A nanobody against an archaeal DUF504 domain-containing protein

This site poses a problem of mixed chemistry. Its strands expose aromatic and other nonpolar side chains, while nearby loops carry lysine, aspartate and serine. A binder has to cover the greasy surface without stranding polar groups that would otherwise be in water. All structures and binding outcomes here come from computation, and none has been measured.

Target sequence: MKNNEVEHVKSILKTDRTIDEIIKQIKWDPRLDERNFTVVYVDAMSPKGESEIRVSAIDKCSFKFMYVGDLMIPCRLVKEIKFKGKTVFRRKVS

Starting nanobody: EVQLVESGGGLVQAGGSLRLFCAASGFSVGDYFMAWLRQAPGKRREWVALIMTDGDTDYADSVKDRFTISRDNAKNTVSLQMNSLKPEDTAIYFCARIQLFRISLWGQGTQVTVSS

In silico complex, binder last:
């Protein structure tokens, strides 16, 4: 049922791009609503070792950093991007 | 006691230039990532420029190629050269120290007003 929506999002996202370009697409592409996306990143300060933020909470994104209020999160720490709780991008293991 | 004090703000015509200065005391600016942020009335505070401990930099897209962040370890200052100023650059500009990827110290800010 909802898998068609996730597959549609996957077909729109250009996941062969850098993290900042994927996030920017989510924010500007009218077919995508940034409120429905989250980013999971490595966070040593979290008890679980990772944290999750909504793409709508990211104020600006550069090649190196996501800027979220007073926080600057390195883009290299991003593990996955989710659409409505389901993974649509996962960093490849190298 | 640790402190950041900004200066150099003022009124400038569109297309003009200003240089902001941030004097640090109680710590060395070379030991931390340092940043400039700005806040216009009614808007959220936004990151403008970042300088890392190795000297590498990062800029907001809206100021890239117009603004330059730099550091002077001998004077213990960070500066922001702002060229080709636009009315949209009107804001209070804050110097900030970064620890563990988070702002750990703010200055009081300096007003920049760009008239059209």
């Amino acid at each position: 049922m909802k898998n068609n929506e996730v597959e549609h999002v996957k077909s729109i996202l250009k996941t062969d791009r850098t993290i900042d370009e994927i996030i920017k697409q989510i924010k500007w592409d009218p077919r995508l609503d940034e409120r429905n996306f989250t980013v999971v990143y490595v966070d040593a300060m979290s008890p679980k070792g990772e944290s999750e933020i909504r793409v709508s909470a990211i104020d600006k994104c550069s090649f190196k950093f996501m800027y979220v209020g007073d926080l600057m999160i390195p883009c290299r720490l991003v593990k996955e991007i989710k659409f409505k709780g389901k993974t649509v991008f996962r960093r490849k293991v190298s | 006691e640790v402190q950041l004090v900004e200066s150099g703000g003022g009124l400038v015509q569109a297309g003009g230039s200003l240089r902001l200065f941030c004097a640090a005391s109680g710590f060395s600016v070379g030991d931390y990532f340092m940043a400039w942020l700005r806040q216009a009335p009614g808007k959220r505070r936004e990151w403008v420029a970042l300088i890392m401990t190795d000297g590498d930099t990062d800029y907001a897209d809206s100021v890239k190629d117009r603004f330059t962040i730099s550091r002077d370890n001998a004077k213990n200052t960070v500066s922001l050269q702002m060229n080709s100023l636009k009315p949209e650059d009107t804001a209070i500009y804050f110097c900030a120290r970064i620890q563990l990827f988070r702002i750990s110290l703010w200055g009081q800010g300096t007003q920049v007003t760009v008239s059209s």

Numbering is sequential along each chain, not by an antibody scheme. In the starting model, the binder's Phe33, Trp47, Leu50, Met52, Ile98 and Phe101 cover a patch formed by target Phe65, Tyr67 and Met72. The binder's CDR2 loop meets target Ser62 and Lys64, and its CDR3 loop runs along target Asp70 to Pro74. Every replacement is made in the binder, on the running best.

1. Q: Will p.Thr57Tyr in CDR2 and p.Phe101Met in CDR3 let the binder engage the target more strongly? A: Yes, more strongly in the prediction, and both are carried forward. Tyr57 keeps threonine's backbone hydrogen bond to target Lys64. Met101 keeps the backbone bond to target Met72 and still rests on Pro74, but gives up the ring's packing against Phe65 and Met72. A flexible side chain may settle more easily here, though the contacts show no obvious gain.

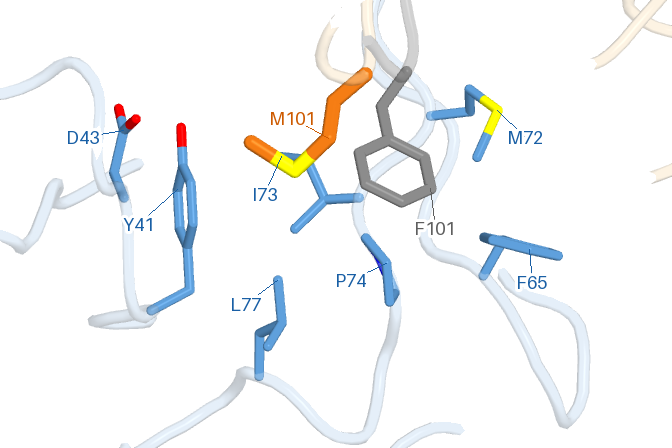
The p.Phe101Met replacement near target Phe65, Met72 and Pro74, with the old side chain gray, the new one orange and target residues blue. Throughout, dashed lines are the polar contacts of just the one model drawn; some don't hold up in repeat predictions, and the text doesn't count them.

2. Q: How does the variant with p.Leu50Val in CDR2 and p.Ile98Val in CDR3 fare against the running best? A: It is predicted to fare better and becomes the running best. Position 50 trades target Phe65 for Tyr67 while staying on Met72, which Val98 also still touches. Binder Met101 now reaches target Ile73. Shorter side chains may let the surfaces nest more closely, but neither replacement can be credited alone.

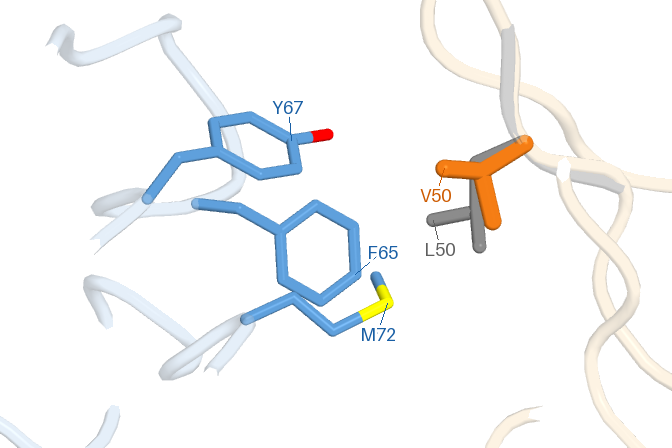
Position 50 with p.Leu50Val, beside target Phe65, Tyr67 and Met72.

3. Q: What's the verdict on p.Asp58Gly in CDR2 with p.Val98Pro? A: Unfavourable, with far weaker predicted binding and no reliable placement on the target. Asp58 normally hydrogen-bonds to target Ser62 and Tyr67 and leans on Phe65, and glycine has no side chain for either job. Proline may also distort CDR3 where Val98 meets target Met72.

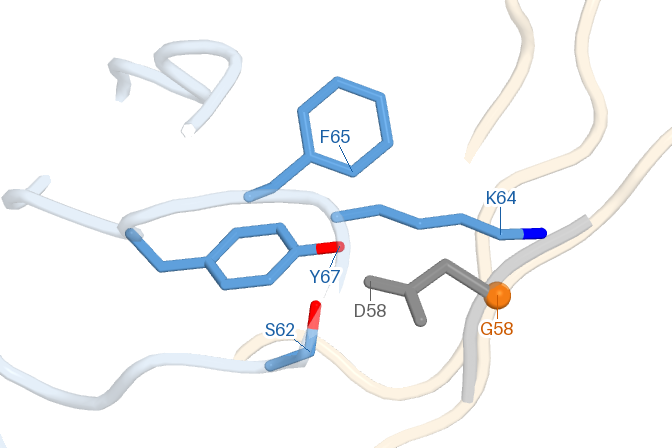
The p.Asp58Gly replacement, laid onto the earlier design's pose near target Ser62, Phe65 and Tyr67.

4. Q: Is predicted binding stronger or weaker with p.Met52Phe in CDR2 and p.Arg102Ile in CDR3? A: Much weaker. Phe52 still meets target Phe65, and Ile102 adds target Asp70 to the Leu71 contact that arginine makes. Elsewhere, binder Tyr57 loses its bond to Lys64, Asp58 leaves Phe65 and Met101 leaves Ile73. The rigid ring may push CDR2 aside, and isoleucine offers a target carboxylate no polar partner.

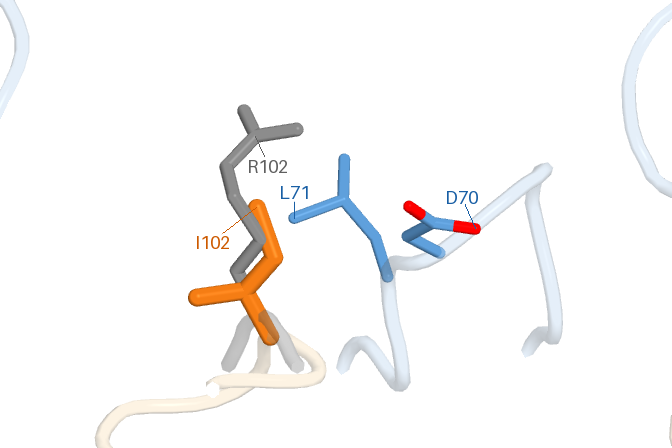
The p.Arg102Ile replacement beside target Asp70 and Leu71.

5. Q: Does the variant with p.Val50Ile and p.Met52Phe hold on to the target more tightly? A: Seemingly not; its predicted grip loosens greatly, and no convincing complex emerges. Both replacements add bulk, one over target Tyr67 and Met72, the other over Phe65. Crowding is plausible, and Phe52 is suspect because it also appears in variant 4.

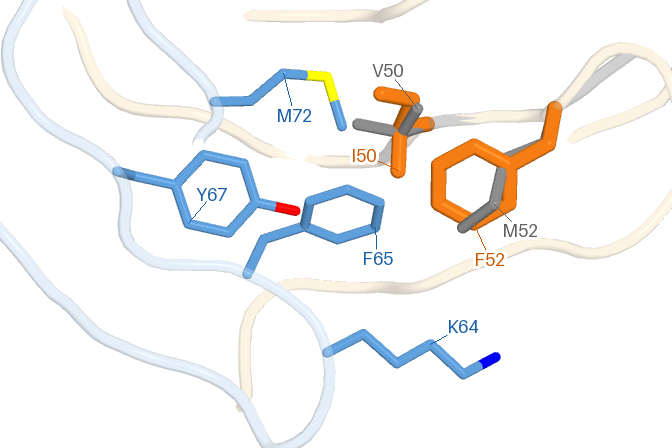
The p.Met52Phe and p.Val50Ile replacements, laid onto the earlier design's pose near target Phe65, Tyr67 and Met72.

6. Q: Will p.Asp58Gly with p.Arg102Lys let the binder engage the target more strongly? A: No, far less strongly in the model, which cannot place it with confidence. Lysine preserves the charge and much of the long stem that arginine lays on target Leu71. Losing the hydrogen bonds to target Ser62 and Tyr67 therefore seems the likelier cause, in line with variant 3.

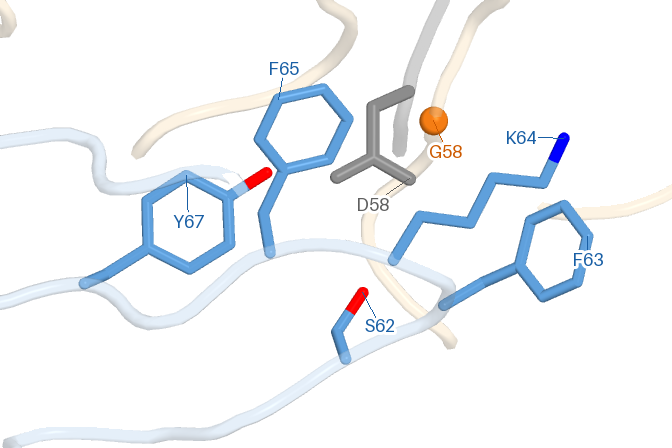
Position 58 with p.Asp58Gly, among target Ser62, Lys64, Phe65 and Tyr67.

7. Q: How does the variant with p.Asp56Arg and p.Asp58Glu, both in CDR2, fare against the running best? A: It is predicted to fare worse. The salt bridge from Asp56 to target Lys64 gives way to neighbouring positive charges, which should repel. Glu58 keeps aspartate's contacts. Binder Tyr59 gains a backbone bond to target Lys60, but Tyr57 loses its bond to Lys64 and Val98 leaves Met72.

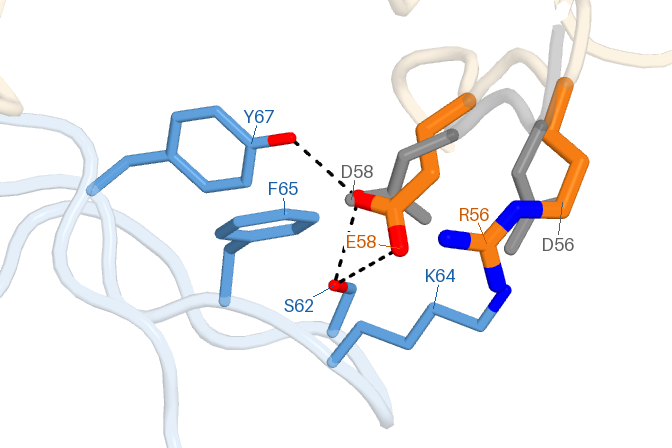
The p.Asp58Glu and p.Asp56Arg replacements near target Ser62, Lys64 and Tyr67.

8. Q: What's the verdict on p.Tyr57Phe with p.Val98Leu? A: Unfavourable, with weaker predicted binding. Phe57 retains the backbone bond to target Lys64 and Leu98 still touches target Met72, but binder Met101 slips off Ile73. The longer leucine may nudge CDR3 out of position.

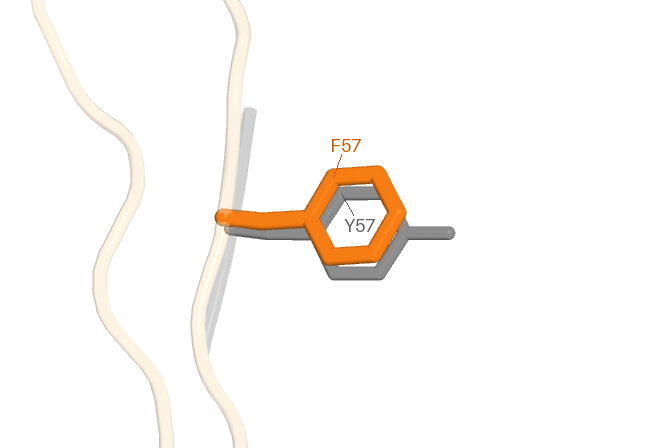
The p.Tyr57Phe replacement, with no target residue close enough to be drawn.

9. Q: Is predicted binding stronger or weaker with p.Tyr57Phe and, in CDR3, p.Ile103Val? A: Neither; about equal, so the running best stays. Both positions hydrogen-bond through the backbone, 57 to target Lys64 and 103 to target Asp70, and these bonds survive, as does the packing on Asp70. Phe57 seems tolerated, which points toward Leu98 as the burden in variant 8.

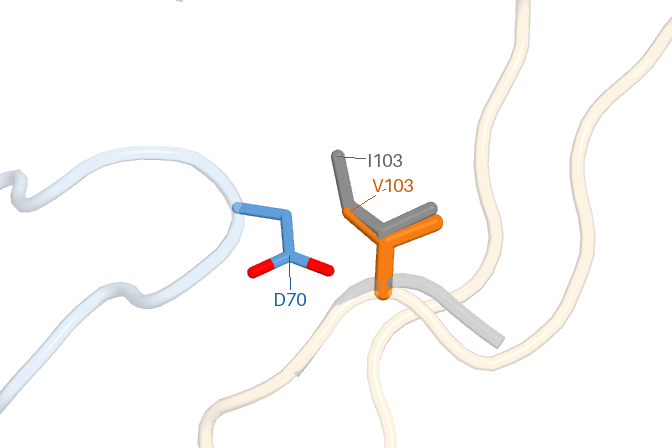
The p.Ile103Val replacement beside target Asp70.

10. Q: Does the variant with p.Met52Leu and p.Ile103Tyr hold on to the target more tightly? A: Seemingly not; the modelled grip loosens sharply and its position becomes uncertain. Leucine is close in size to the methionine on target Phe65. Tyrosine is much larger than isoleucine and might disrupt the backbone pairing with target Asp70, although this variant cannot separate the two effects.

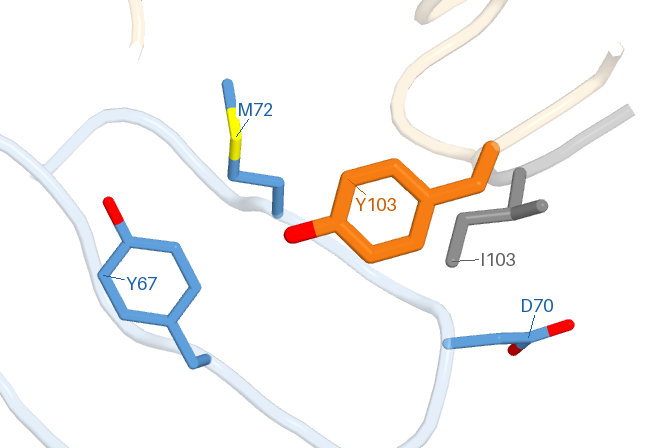
The p.Ile103Tyr replacement near target Tyr67, Asp70 and Met72.

11. Q: Will p.Val50Asn with p.Tyr57His let the binder engage the target more strongly? A: No, less strongly, as computed. His57 keeps the backbone bond to target Lys64. Asn50 stays on target Met72 and swaps packing against Tyr67 for a hydrogen bond to it. That bond may not repay the cost of moving an amide out of water into nonpolar surroundings.

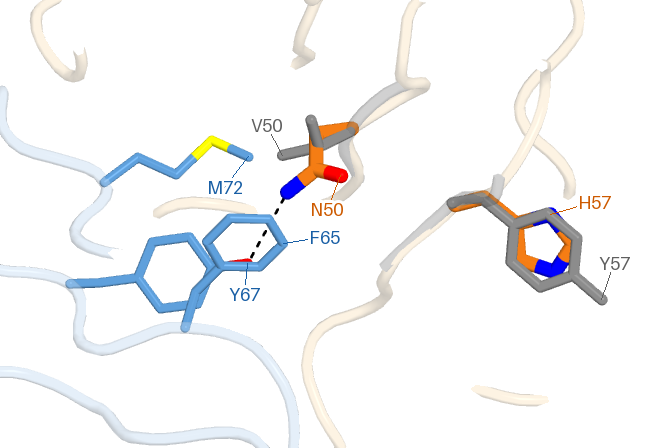
The p.Val50Asn and p.Tyr57His replacements, shown with target Phe65, Tyr67 and Met72.

12. Q: How does the variant with p.Val98His and p.Met101Arg fare against the running best? A: It fares far worse in the prediction, with no dependable binding arrangement. Val98 ordinarily covers target Met72, and Met101 covers Ile73 and Pro74. A polar ring and a charged group probably suit this greasy stretch poorly.

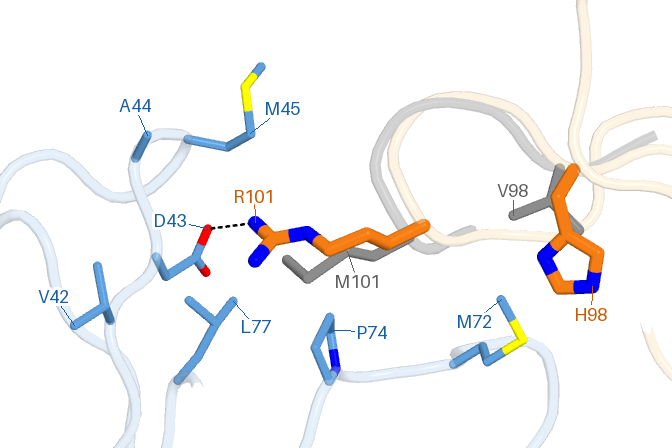
The p.Met101Arg and p.Val98His replacements near target Asp43, Met72 and Pro74.

13. Q: What's the verdict on p.Asp56Trp with p.Asp58Glu? A: Unfavourable, with weaker binding expected. Trp56 lies against target Lys64 but cannot form the salt bridge. Glu58 again keeps its contacts, and again binder Tyr57 loses Lys64 and Val98 loses Met72. Since variant 7 shares both Glu58 and the missing salt bridge, either could be responsible.

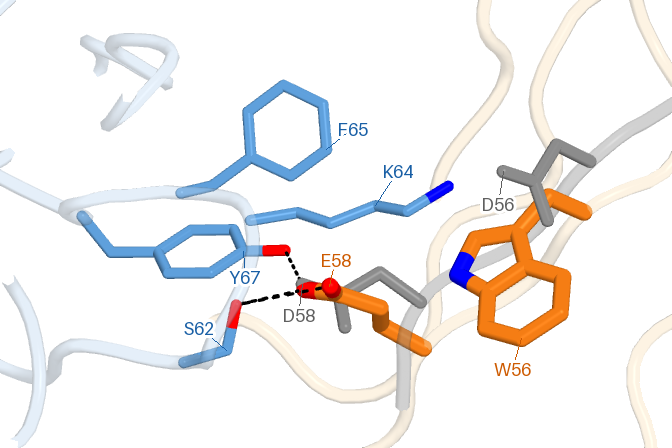
The p.Asp58Glu and p.Asp56Trp replacements beside target Ser62, Lys64 and Tyr67.

14. Q: Is predicted binding stronger or weaker with p.Met52Leu and, in CDR3, p.Leu100Gly? A: Stronger, and both join the running best. Leu52 takes over the contact with target Phe65. Leu100 only grazes target Met45, and Gly100 has no lasting contact, but binder Met101 now also reaches target Tyr41 and Asp43. Glycine may free the loop to settle further. Leu52 is evidently acceptable here, which shifts suspicion in variant 10 toward Tyr103.

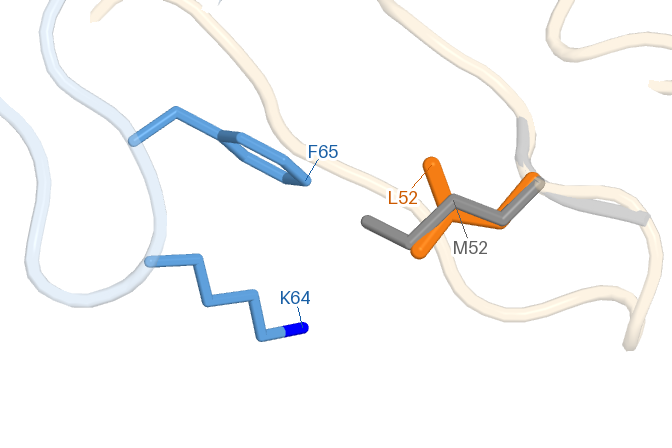
The p.Met52Leu replacement near target Lys64 and Phe65.

15. Q: Does the variant with p.Val50Phe and p.Met101Trp hold on to the target more tightly? A: Seemingly not; its predicted grip loosens drastically, leaving no trustworthy fit. Val50 sits against target Tyr67 and Met72, and Met101 among Tyr41, Asp43, Ile73 and Pro74. Large rigid rings may overfill one or both spaces.

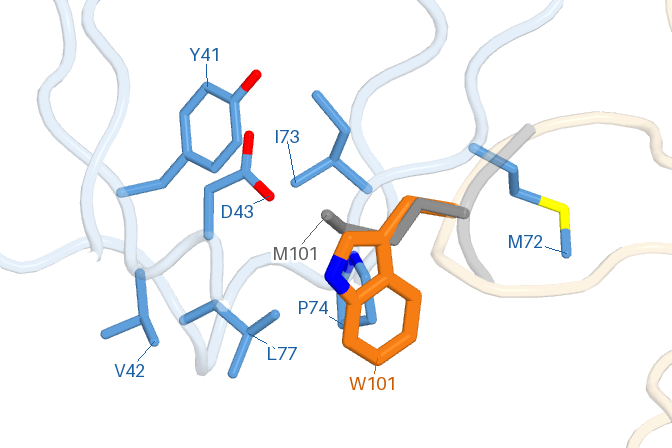
The p.Met101Trp replacement among target Tyr41, Asp43, Ile73 and Pro74.

16. Q: Will p.Asp56Trp with p.Asp58Ile let the binder engage the target more strongly? A: No, far less strongly by prediction, and the model finds no settled complex. These side chains can provide neither the salt bridge to target Lys64 nor the hydrogen bonds to Ser62 and Tyr67. Trp56 still permits a complex alongside Glu58 in variant 13, suggesting that the carboxylate at 58 matters particularly.

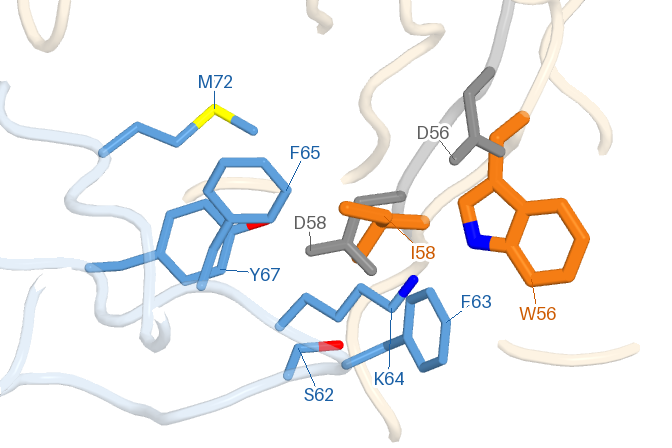
The p.Asp58Ile and p.Asp56Trp replacements near target Ser62, Lys64, Phe65 and Tyr67.

17. Q: How does the variant with p.Tyr59Trp in CDR2 and p.Arg102Asn fare against the running best? A: It is predicted to fare worse. Neither ring at 59 makes lasting contact, and the short Asn102 only brushes target Leu71. Binder Arg45 gains a salt bridge to target Asp70, which binder Trp106 also touches, but Tyr57 loses Lys64 and Met101 loses Asp43 and Pro74. The binder may shift without arginine's support on Leu71.

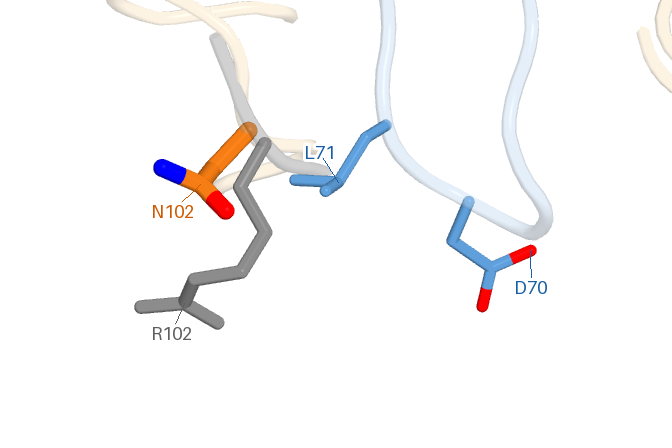
The p.Arg102Asn replacement next to target Asp70 and Leu71.

18. Q: What's the verdict on p.Phe33Tyr in CDR1 with p.Ile103Gly? A: Unfavourable, with much weaker computed binding and no clear docking position. Tyrosine adds a hydroxyl where Phe33 covers the nonpolar target Phe65 and Met72. Glycine removes the side chain resting on target Asp70 and may slacken the backbone bonded to it. Either could do the damage.

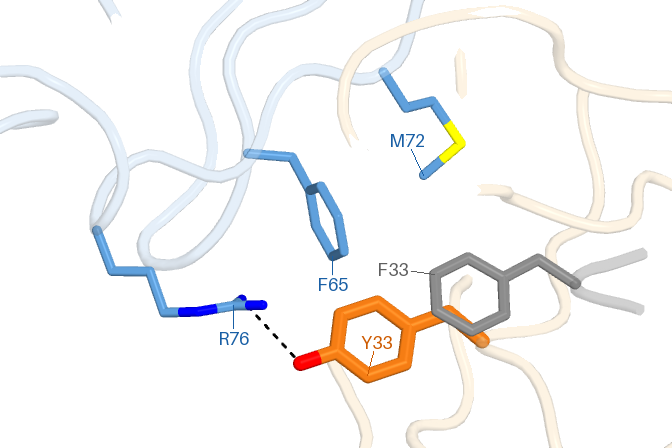
The p.Phe33Tyr replacement near target Phe65, Met72 and Arg76.

19. Q: Is predicted binding stronger or weaker with p.Val50Leu and p.Met101Tyr? A: Weaker. Leu50 touches target Phe65 in place of Tyr67 and Met72. Tyr101 keeps the backbone bond to Met72 and the Pro74 contact, and packs against target Met72 and Leu77, but leaves Tyr41, Asp43 and Ile73. The pair resembles the starting leucine and phenylalanine, and seems to fit less snugly than valine and methionine.

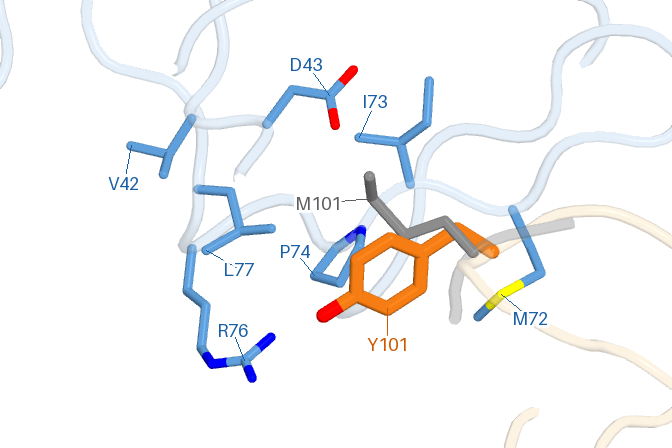
The p.Met101Tyr replacement near target Met72, Ile73, Pro74 and Leu77.

The overall best is variant 14, carrying p.Leu50Val, p.Met52Leu, p.Thr57Tyr, p.Ile98Val, p.Leu100Gly and p.Phe101Met. It is predicted to bind far better than the starting nanobody, with a confidently modelled interface.

Final sequence: EVQLVESGGGLVQAGGSLRLFCAASGFSVGDYFMAWLRQAPGKRREWVAVILTDGDYDYADSVKDRFTISRDNAKNTVSLQMNSLKPEDTAIYFCARVQGMRISLWGQGTQVTVSS

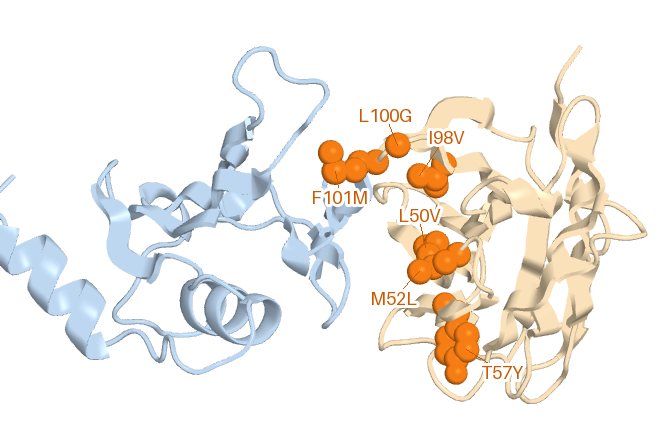
The whole final complex, with the target pale blue, the binder pale orange and side chains that differ from the start as orange spheres.

What does this target want from a binder? Since replacements come in pairs, single-position preferences are inferences. Over target Phe65, Tyr67 and Met72, the predictions favour nonpolar cover, with binder Phe33 and framework Trp47 retained, compact valines at 50 and 98, and leucine at 52. They favour a flexible methionine at 101, next to Gly100, reaching target Tyr41, Asp43, Ile73 and Pro74. Backbone bonds from binder 101 and 103 hold CDR3 to target Met72 and Asp70, with isoleucine or valine at 103 and the long Arg102 lying on Leu71.

At the polar edge, the predictions favour Asp58 for target Ser62 and Tyr67, and Asp56 for Lys64, while framework Arg44 pairs with target Asp59. Position 57 bonds through its backbone and appears to accept tyrosine or phenylalanine. The predictions argue against removing the acids at 56 and 58, putting aromatic rings at 50, 52, 101 or 103, using glycine at 103, and bringing polar or charged groups onto the nonpolar patch.